How do you grip a protein surface where greasy side chains sit right beside charged ones? On YrkI, a putative sulfur carrier protein from Bacillus subtilis, the site in question combines a cysteine-proline loop and nonpolar helical surface with aspartates and lysines. A binder has to cover the first kind of chemistry without stranding the second away from water.

Target sequence: MKSDKVLDAKGLACPMPIVRTKKAMNELESGQILEVHATDKGAKNDLTAWSKSGGHDLLEQTDEGDILKFWIQKG

The starting binder, an antibody Fv: VH: QVQLVQSGAEVKKPGSSVKVSCKASGYQNEFDLISWVRQAPGQGLEWMGRIFPLTDNINYAQKFQGRVTITADKSTSTAYMELSSLRSEDTAVYYCAREEYYDSDEPKNVYWGQGTTVTVSS VL: QSVLTQPPSASGTPGQRVTISCSGSSSKIRIPDVNWYQQLPGTAPKLLIYDDTNRPRGVPDRFSGSKSGTSASLAISGLQSEDEADYYCAAWDLRLEEEVFGGGIKLTVL

In silico complex, binder last:
């Protein structure tokens, strides 16, 4: 899936994937897509919950070995 | 700065439960984690678990899995730790700690409550 | 149980430099970022160093942290009597998904 920006959050523990995702999302316009890469197992729950409560859309999430990837469309 | 105030000391019987509260006042960052750490008399620090209140993400130390429940109420800025099936070896000072996290390179800190003494005796 | 090992005690004289160690082998460490806590008698712990080397606001630069391989160190230069305390290292165990503390080290200032 194509994205407008890629955020590397691999190696970061909770809550840092969320912290960095919010910062990166603030640089985007509504409708643009942020791609997030993480290795923290809790990031799946965290980014799903954060996206929903923040009015964003989690379009796709994949597990590629130890790397979790998220495509989040800014609301 | 955030300040953390914990509930008062408790004396408990073996087999019962205790619930300790930790109320935050002052500035609070939405990304802060809340951790619970205990210290038995004359002993070192022992981590029990933590909660990320923004997403309700919780981790428990394996030693306490099944006996500890950690919750947070964002509307009252209060976290809770409940420990069940108490034994004499659970006698300790119980601390809450609030770990700061920022979306910048600014220095962070960890703020601690004053501690809650829980005594388990028959 | 702690997976971070600290000697039980250390001592120094005022004005000297002391180094307090913390060794880990858990998860065959790719050492996670290490925090250091100071606990004065009868008080809650206080963050002294975070993420191996960083100081919170208000912690003087005579406290410094370092990490090499599976070992982390806290150095205290210009040792003062008020530095007499217990010192704990802490790190997130990636395998267990829990925070672990070292056993603590009692620093005596002679």
């Amino acid at each position: 899936m194509k994205s407008d920006k890629v955020l590397d959050a691999k190696g970061l523990a909770c809550p840092m994937p969320i912290v960095r995702t919010k910062k990166a999302m603030n640089e985007l316009e509504s409708g643009q897509i942020l791609e997030v890469h993480a290795t923290d197992k809790g990031a799946k729950n965290d980014l799903t919950a954060w996206s929903k409560s923040g009015g964003h859309d989690l379009l796709e999430q994949t597990d590629e070995g130890d790397i979790l990837k998220f495509w989040i469309q800014k609301g | 700065q955030v300040q953390l105030v914990q509930s008062g000391a408790e004396v408990k019987k073996p087999g019962s439960s205790v619930k300790v509260s930790c109320k935050a006042s002052g500035y609070q960052n939405e990304f802060d984690l809340i951790s619970w750490v205990r210290q038995a008399p004359g002993q070192g620090l022992e981590w029990m678990g933590r909660i990320f209140p923004l997403t309700d993400n919780i981790n428990y130390a394996q030693k306490f899995q099944g006996r500890v429940t950690i919750t947070a109420d964002k509307s009252t800025s209060t976290a809770y730790m409940e420990l069940s099936s108490l034994r004499s070896e659970d006698t300790a000072v119980y601390y809450c700690a609030r770990e700061e996290y920022y979306d910048s390179d600014e220095p962070k800190n960890v703020y601690w409550g004053q501690g809650t003494t829980v005594t388990v005796s028959s | 149980q702690s997976v971070l090992t600290q000697p039980p005690s250390a001592s120094g004289t005022p004005g000297q430099r002391v180094t307090i160690s913390c060794s880990g082998s858990s998860s065959k460490i790719r050492i996670p970022d290490v925090n250091w806590y100071q606990q004065l008698p009868g008080t809650a712990p206080k963050l002294l160093i975070y993420d191996d080397t960083n100081r919170p606001r208000g912690v003087p630069d005579r406290f410094s942290g370092s990490k090499s391989g599976t070992s982390a160190s806290l150095a205290i230069s210009g040792l003062q009597s008020e530095d007499e305390a217990d010192y704990y290292c802490a790190a997130w165990d990636l395998r267990l998904e829990e925070e672990v503390f070292g056993g603590g080290i009692k620093l005596t200032v002679l």

Every structure and every effect on binding here is computed, not measured. H: and L: mark the binder's heavy and light chains, target residues have no prefix, and numbering runs sequentially along each chain.

At the start, H:E30 forms a salt bridge with K22, and H:F31 lies against I18, V19 and K22. H:L33, H:F52 and H:Y101 gather around P15, while H:T55 and H:N57 hydrogen-bond to D46.

Is H:N57H with H:D103A worth making? Probably, yes: a gain in binding is predicted, and this mutant becomes the running best. In CDR-H2, histidine keeps asparagine's hydrogen bond to D46 and adds packing against C14 and G42. In CDR-H3, alanine only grazes V19 and K23, as aspartate did. The ring's wider reach is a plausible cause, though the substitutions arrive together.

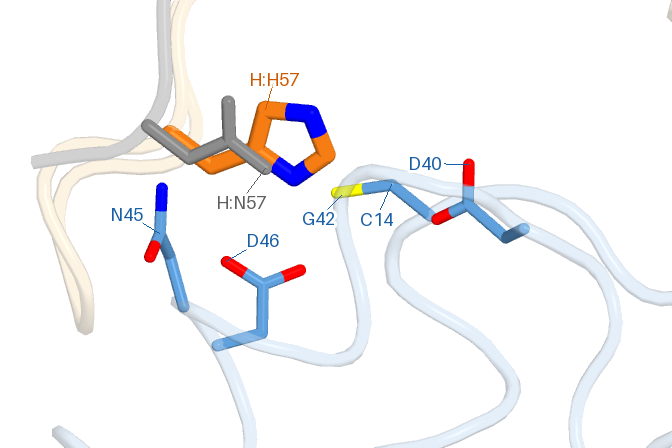
H:N57H near C14, G42 and D46, with the old side chain gray, the new one orange and target residues blue. These views use one predicted model apiece and draw its polar contacts as dashes; the discussion ignores those that don't recur across predictions.

Could H:T55S with H:H57R weaken the interaction? Unlikely; predicted binding stays similar, and the running best stands. Serine keeps the D46 hydrogen bond but leaves A49. Arginine forms salt bridges with D40 and D46, which may only repay the cost of taking those charges out of water.

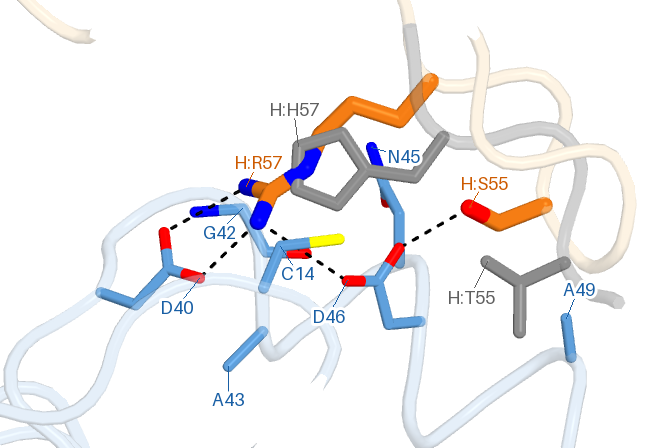
H:H57R and H:T55S beside D40, G42, D46 and A49.

Do H:F52L and L:W92F make the association less stable? No, modelled stability is about the same, and neither is kept. Leucine gives up I18 but still covers C14 and P15, and the smaller ring in CDR-L3 still meets A13.

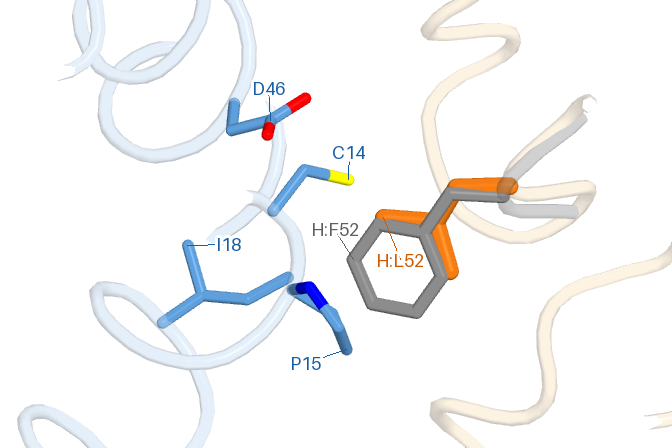
H:F52L with C14, P15, I18 and D46.

Is H:L33M with H:R50F better, worse or equivalent? Worse, by prediction. Methionine in CDR-H1 touches C14 and P15 just as leucine did. Phenylalanine rests against C14 but cannot supply arginine's hydrogen bond to its backbone, a likely source of the loss.

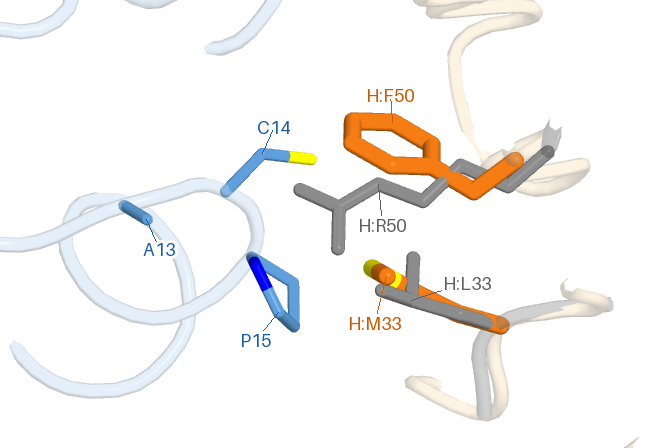
H:L33M and H:R50F next to A13, C14 and P15.

Would H:T55S with H:H57Q pay off? Probably not; binding is predicted to fall. Both new residues still hydrogen-bond to D46, and glutamine adds a bond to the G42 backbone. Histidine's packing against D46 and threonine's against A49 disappear, so fit may matter more here than another polar link.

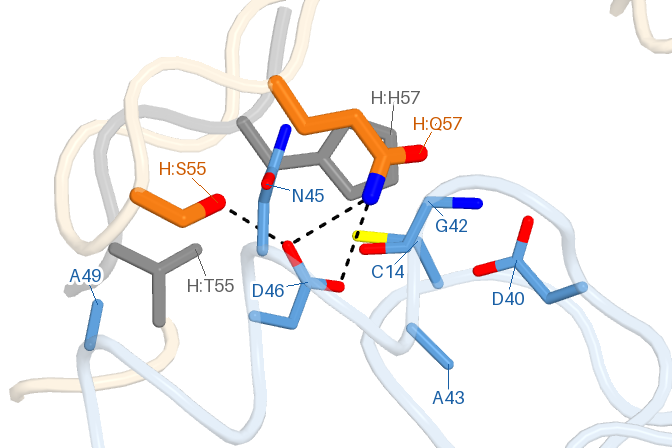
H:H57Q and H:T55S among C14, G42, N45 and D46.

Could H:F31I with H:L33Y weaken the interaction? Yes, and the predicted loss is large. Isoleucine retains V19 but misses I18 and K22, which the phenylalanine ring also spanned. Tyrosine keeps leucine's contacts with C14 and P15 while H:F52 loses both, suggesting that the bulkier residue crowds its neighbour.

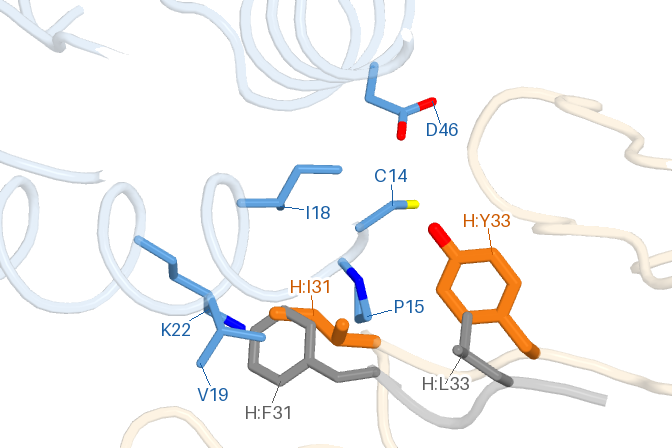
H:F31I and H:L33Y with C14, P15, I18, V19 and K22.

Do H:F52Y and H:T55K destabilize the complex? Yes, severely, according to the model. The old residues covered C14, P15, I18 and A49 and bonded to D46. The mutant cannot be placed reliably on the target, so there are no trustworthy new contacts to explain the drop.

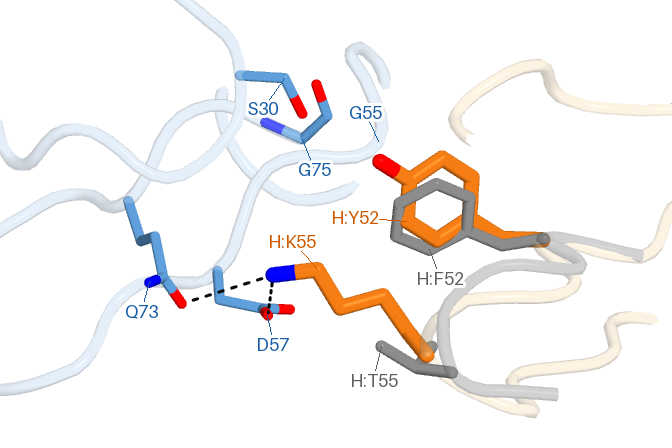
H:F52Y and H:T55K, with the old binder overlaid on the new pose, near target residues S30, D57 and Q73.

How does H:F31Y with H:A103F rate: better, worse or equivalent? Equivalent in predicted binding, so neither carries forward. Tyrosine preserves the ring's contacts with I18, V19 and K22. Phenylalanine leans on V19 and K22 where alanine hardly reached the target, but the H:E30 salt bridge is lost, perhaps cancelling any benefit.

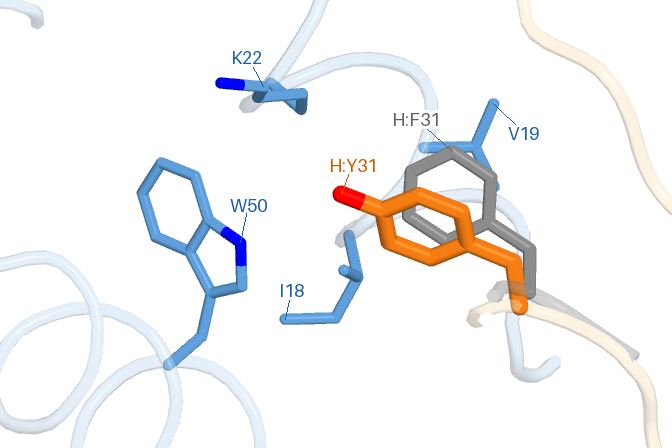
H:F31Y beside I18, V19, K22 and W50.

Are H:L33I and H:T55S worth it? Probably: a slight gain is predicted, making this the running best. Isoleucine keeps P15 and releases C14, while serine keeps D46 and releases A49. Nearby, H:F31 and H:L54 now reach W50. The smaller serine may let them settle closer, though its effect is not isolated.

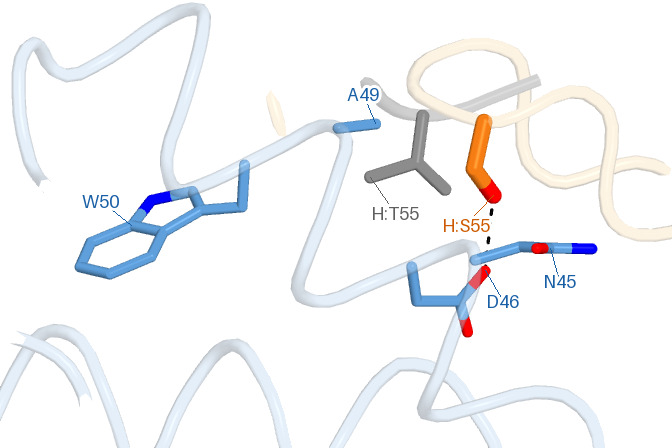
H:T55S with N45, D46, A49 and W50.

Might H:E30A with H:A103W weaken the interaction? Yes, weaker binding is expected. Tryptophan adds N26 to the K22 and K23 contacts that H:A103 makes in the running best. But trimming H:E30 removes the salt bridge to K22, and H:F31 leaves W50. The extra bulk apparently cannot compensate.

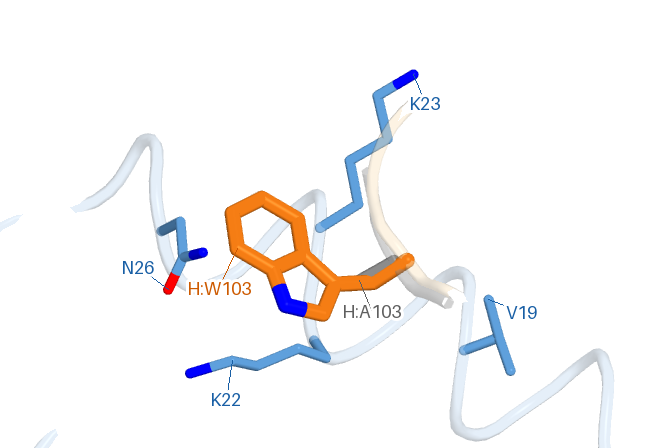
H:A103W alongside V19, K22, K23 and N26.

Do H:E30V and H:H57Y make the association less stable? Yes, far less stable in the prediction. Valine cannot pair with the charge on K22, and tyrosine may be too large for histidine's place by C14, G42 and D46. Both ideas are conjecture, since no dependable binding pose emerges.

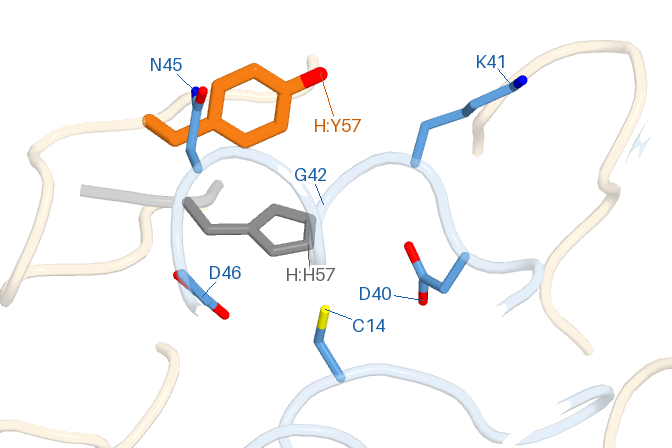
H:H57Y with C14, D40, G42 and D46.

Is H:H57N with H:V110E a better binder, a worse one or an equal? A far worse one, as computed. Asparagine holds D46 but surrenders C14 and G42. Position H:110 in CDR-H3 has no lasting target contact before or after, so any harm from glutamate is presumably indirect.

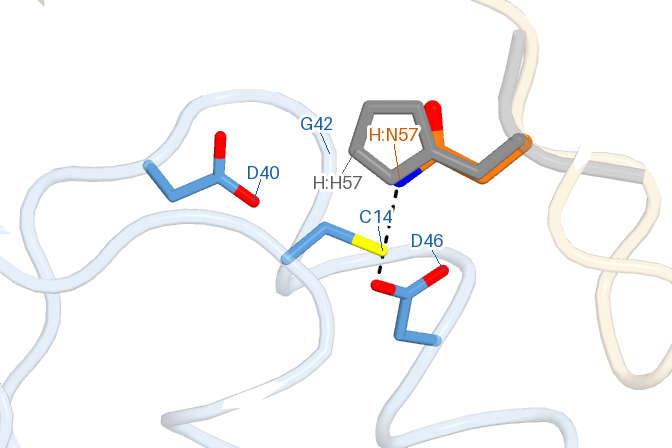
H:H57N near C14, D40, G42 and D46.

Is there anything to gain from H:S55N with H:H57V? Probably not; predicted binding falls sharply. Valine cannot make histidine's hydrogen bond to D46 and loses C14 and G42, while asparagine bonds to the D46 backbone in place of serine's bond. The binder shifts, and H:R50 loses its bond to C14, suggesting that the old pair helps fix its position.

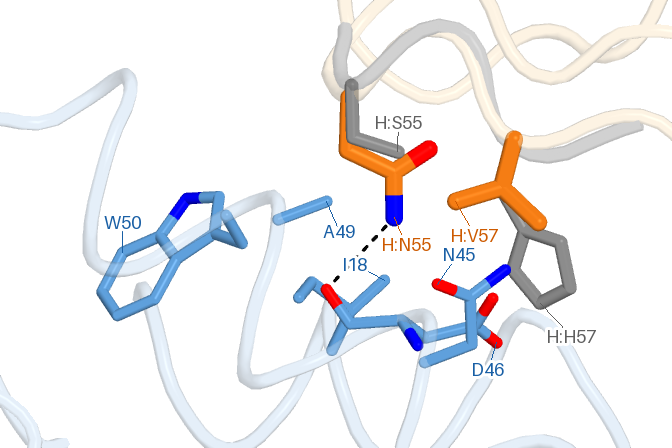
H:H57V and H:S55N near N45, D46, A49 and W50, with the old binder overlaid on the new pose.

Could H:F52L with L:I29F weaken the interaction? Unlikely; it is predicted to strengthen it, and both join the running best. Leucine keeps C14 and P15 but withdraws from D46, and H:R50 gains packing against C14. In CDR-L1, neither residue at L:29 engages the target consistently. The contacts do not clearly explain the gain or assign it to either substitution.

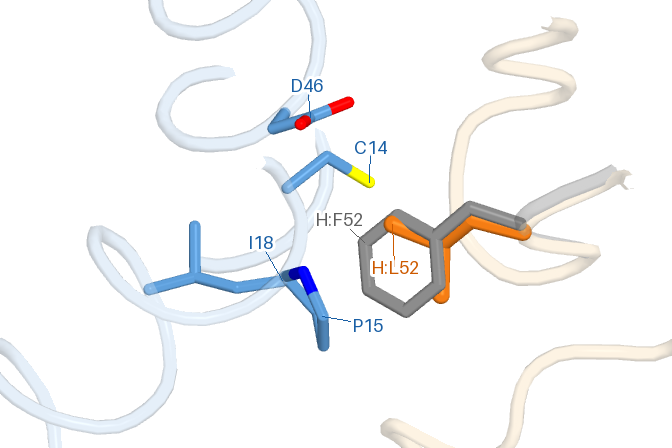
H:F52L beside C14, P15, I18 and D46.

Do H:A103D and L:V34I loosen the complex? No, computed stability hardly changes, and the running best stays. Aspartate keeps alanine's contacts with K22 and K23 and adds a hydrogen bond to N26, perhaps merely replacing one with water. L:34 stays out of the interface.

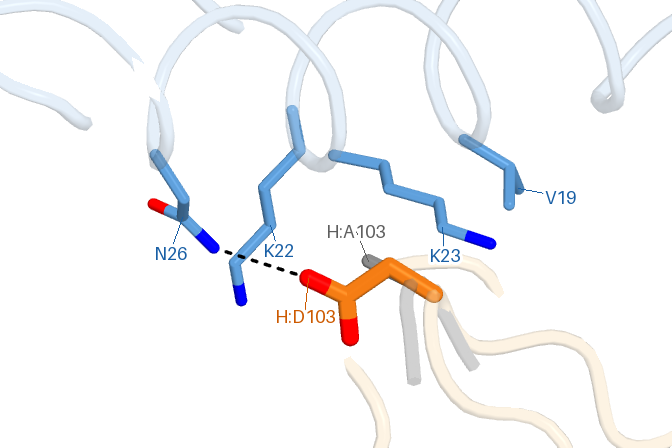
H:A103D with V19, K22, K23 and N26.

Where does H:E30K with H:S55G land: better, worse or level? Far worse, in the model. Lysine trades the K22 salt bridge for a hydrogen bond to S53, and glycine has no hydroxyl to offer D46. Leaving both charged residues without these partners probably accounts for the damage.

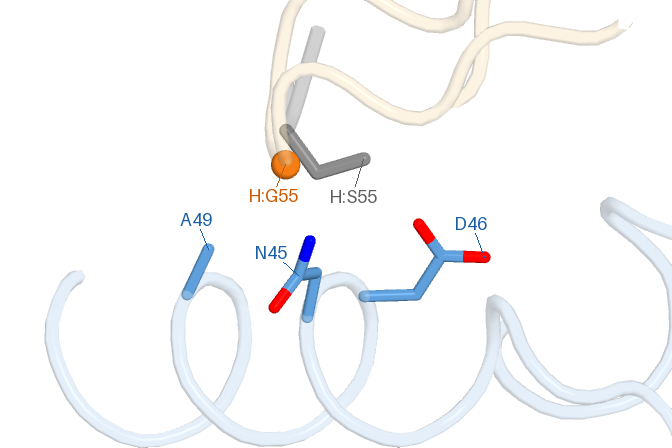
H:S55G near N45, D46 and A49.

Is H:I34A with L:K28N worthwhile? Not for binding; no change is expected, and neither is kept. These CDR-H1 and CDR-L1 positions lack persistent target contacts in either form. Small adjustments elsewhere, including a bond from H:E30 to W50, bring no evident benefit.

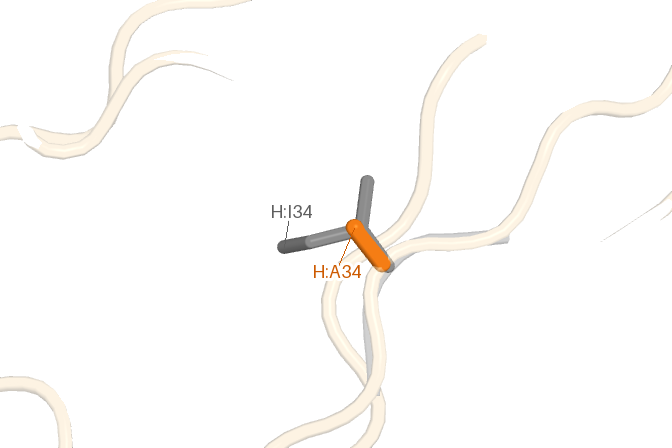
H:I34A, with no target residue close enough to draw.

Could H:L52F with L:T53S weaken the interaction? Unlikely; predicted binding is similar, leaving the running best in place. Phenylalanine keeps C14 and P15 and regains D46, while L:53 in CDR-L2 remains disengaged. This hints that leucine at H:52 was not by itself behind the earlier gain.

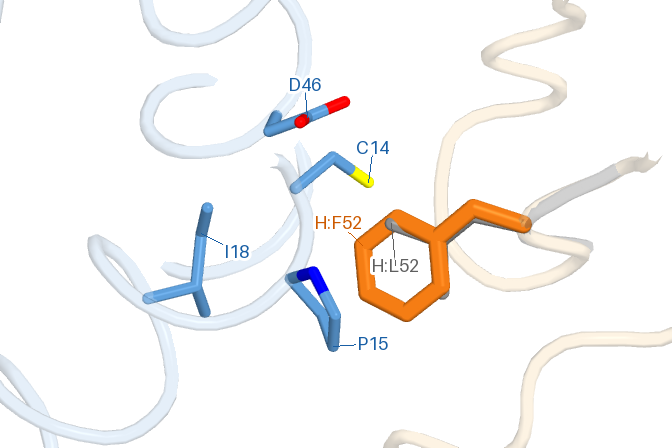
H:L52F among C14, P15, I18 and D46.

The best design overall carries H:L33I, H:F52L, H:T55S, H:N57H, H:D103A and L:I29F. It is predicted to bind far better than the start, with a confidently modelled interface.

Its sequence: VH: QVQLVQSGAEVKKPGSSVKVSCKASGYQNEFDIISWVRQAPGQGLEWMGRILPLSDHINYAQKFQGRVTITADKSTSTAYMELSSLRSEDTAVYYCAREEYYASDEPKNVYWGQGTTVTVSS VL: QSVLTQPPSASGTPGQRVTISCSGSSSKFRIPDVNWYQQLPGTAPKLLIYDDTNRPRGVPDRFSGSKSGTSASLAISGLQSEDEADYYCAAWDLRLEEEVFGGGIKLTVL

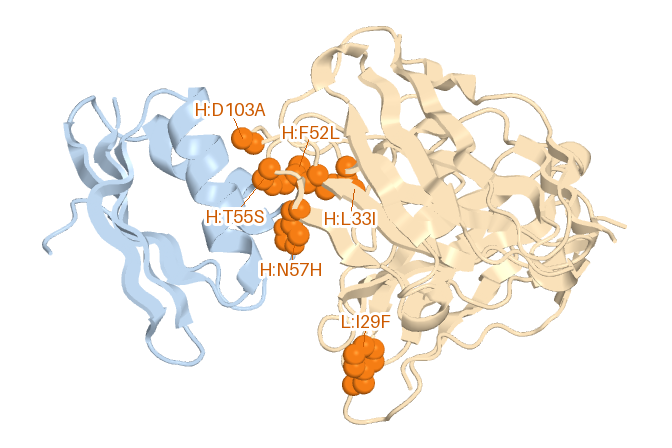
The whole final complex, with the target pale blue, the binder pale orange and side chains that differ from the start as orange spheres.

So what does YrkI want? The predictions favor a nonpolar core with well-fitted polar partners around it, supplied mostly by the heavy chain. The core calls for an aromatic ring at H:31 across I18, V19 and K22, a modest aliphatic residue at H:33 against P15, and leucine or phenylalanine at H:52 over C14 and P15. Around it, they favor glutamate at H:30 for K22, arginine at H:50 for the C14 backbone, and serine or threonine at H:55 for D46. At H:57, histidine both bonds to D46 and covers C14 and G42, and arginine looks comparable. H:103 appears tolerant, with no sign that bulk helps.

Because substitutions come in pairs, blame is less certain than any single contact suggests. Still, the predictions argue against removing the acid at H:30, the ring at H:31, the arginine at H:50 or the hydroxyl at H:55, against asparagine, glutamine or valine at H:57, and against tyrosine at H:33, H:52 or H:57.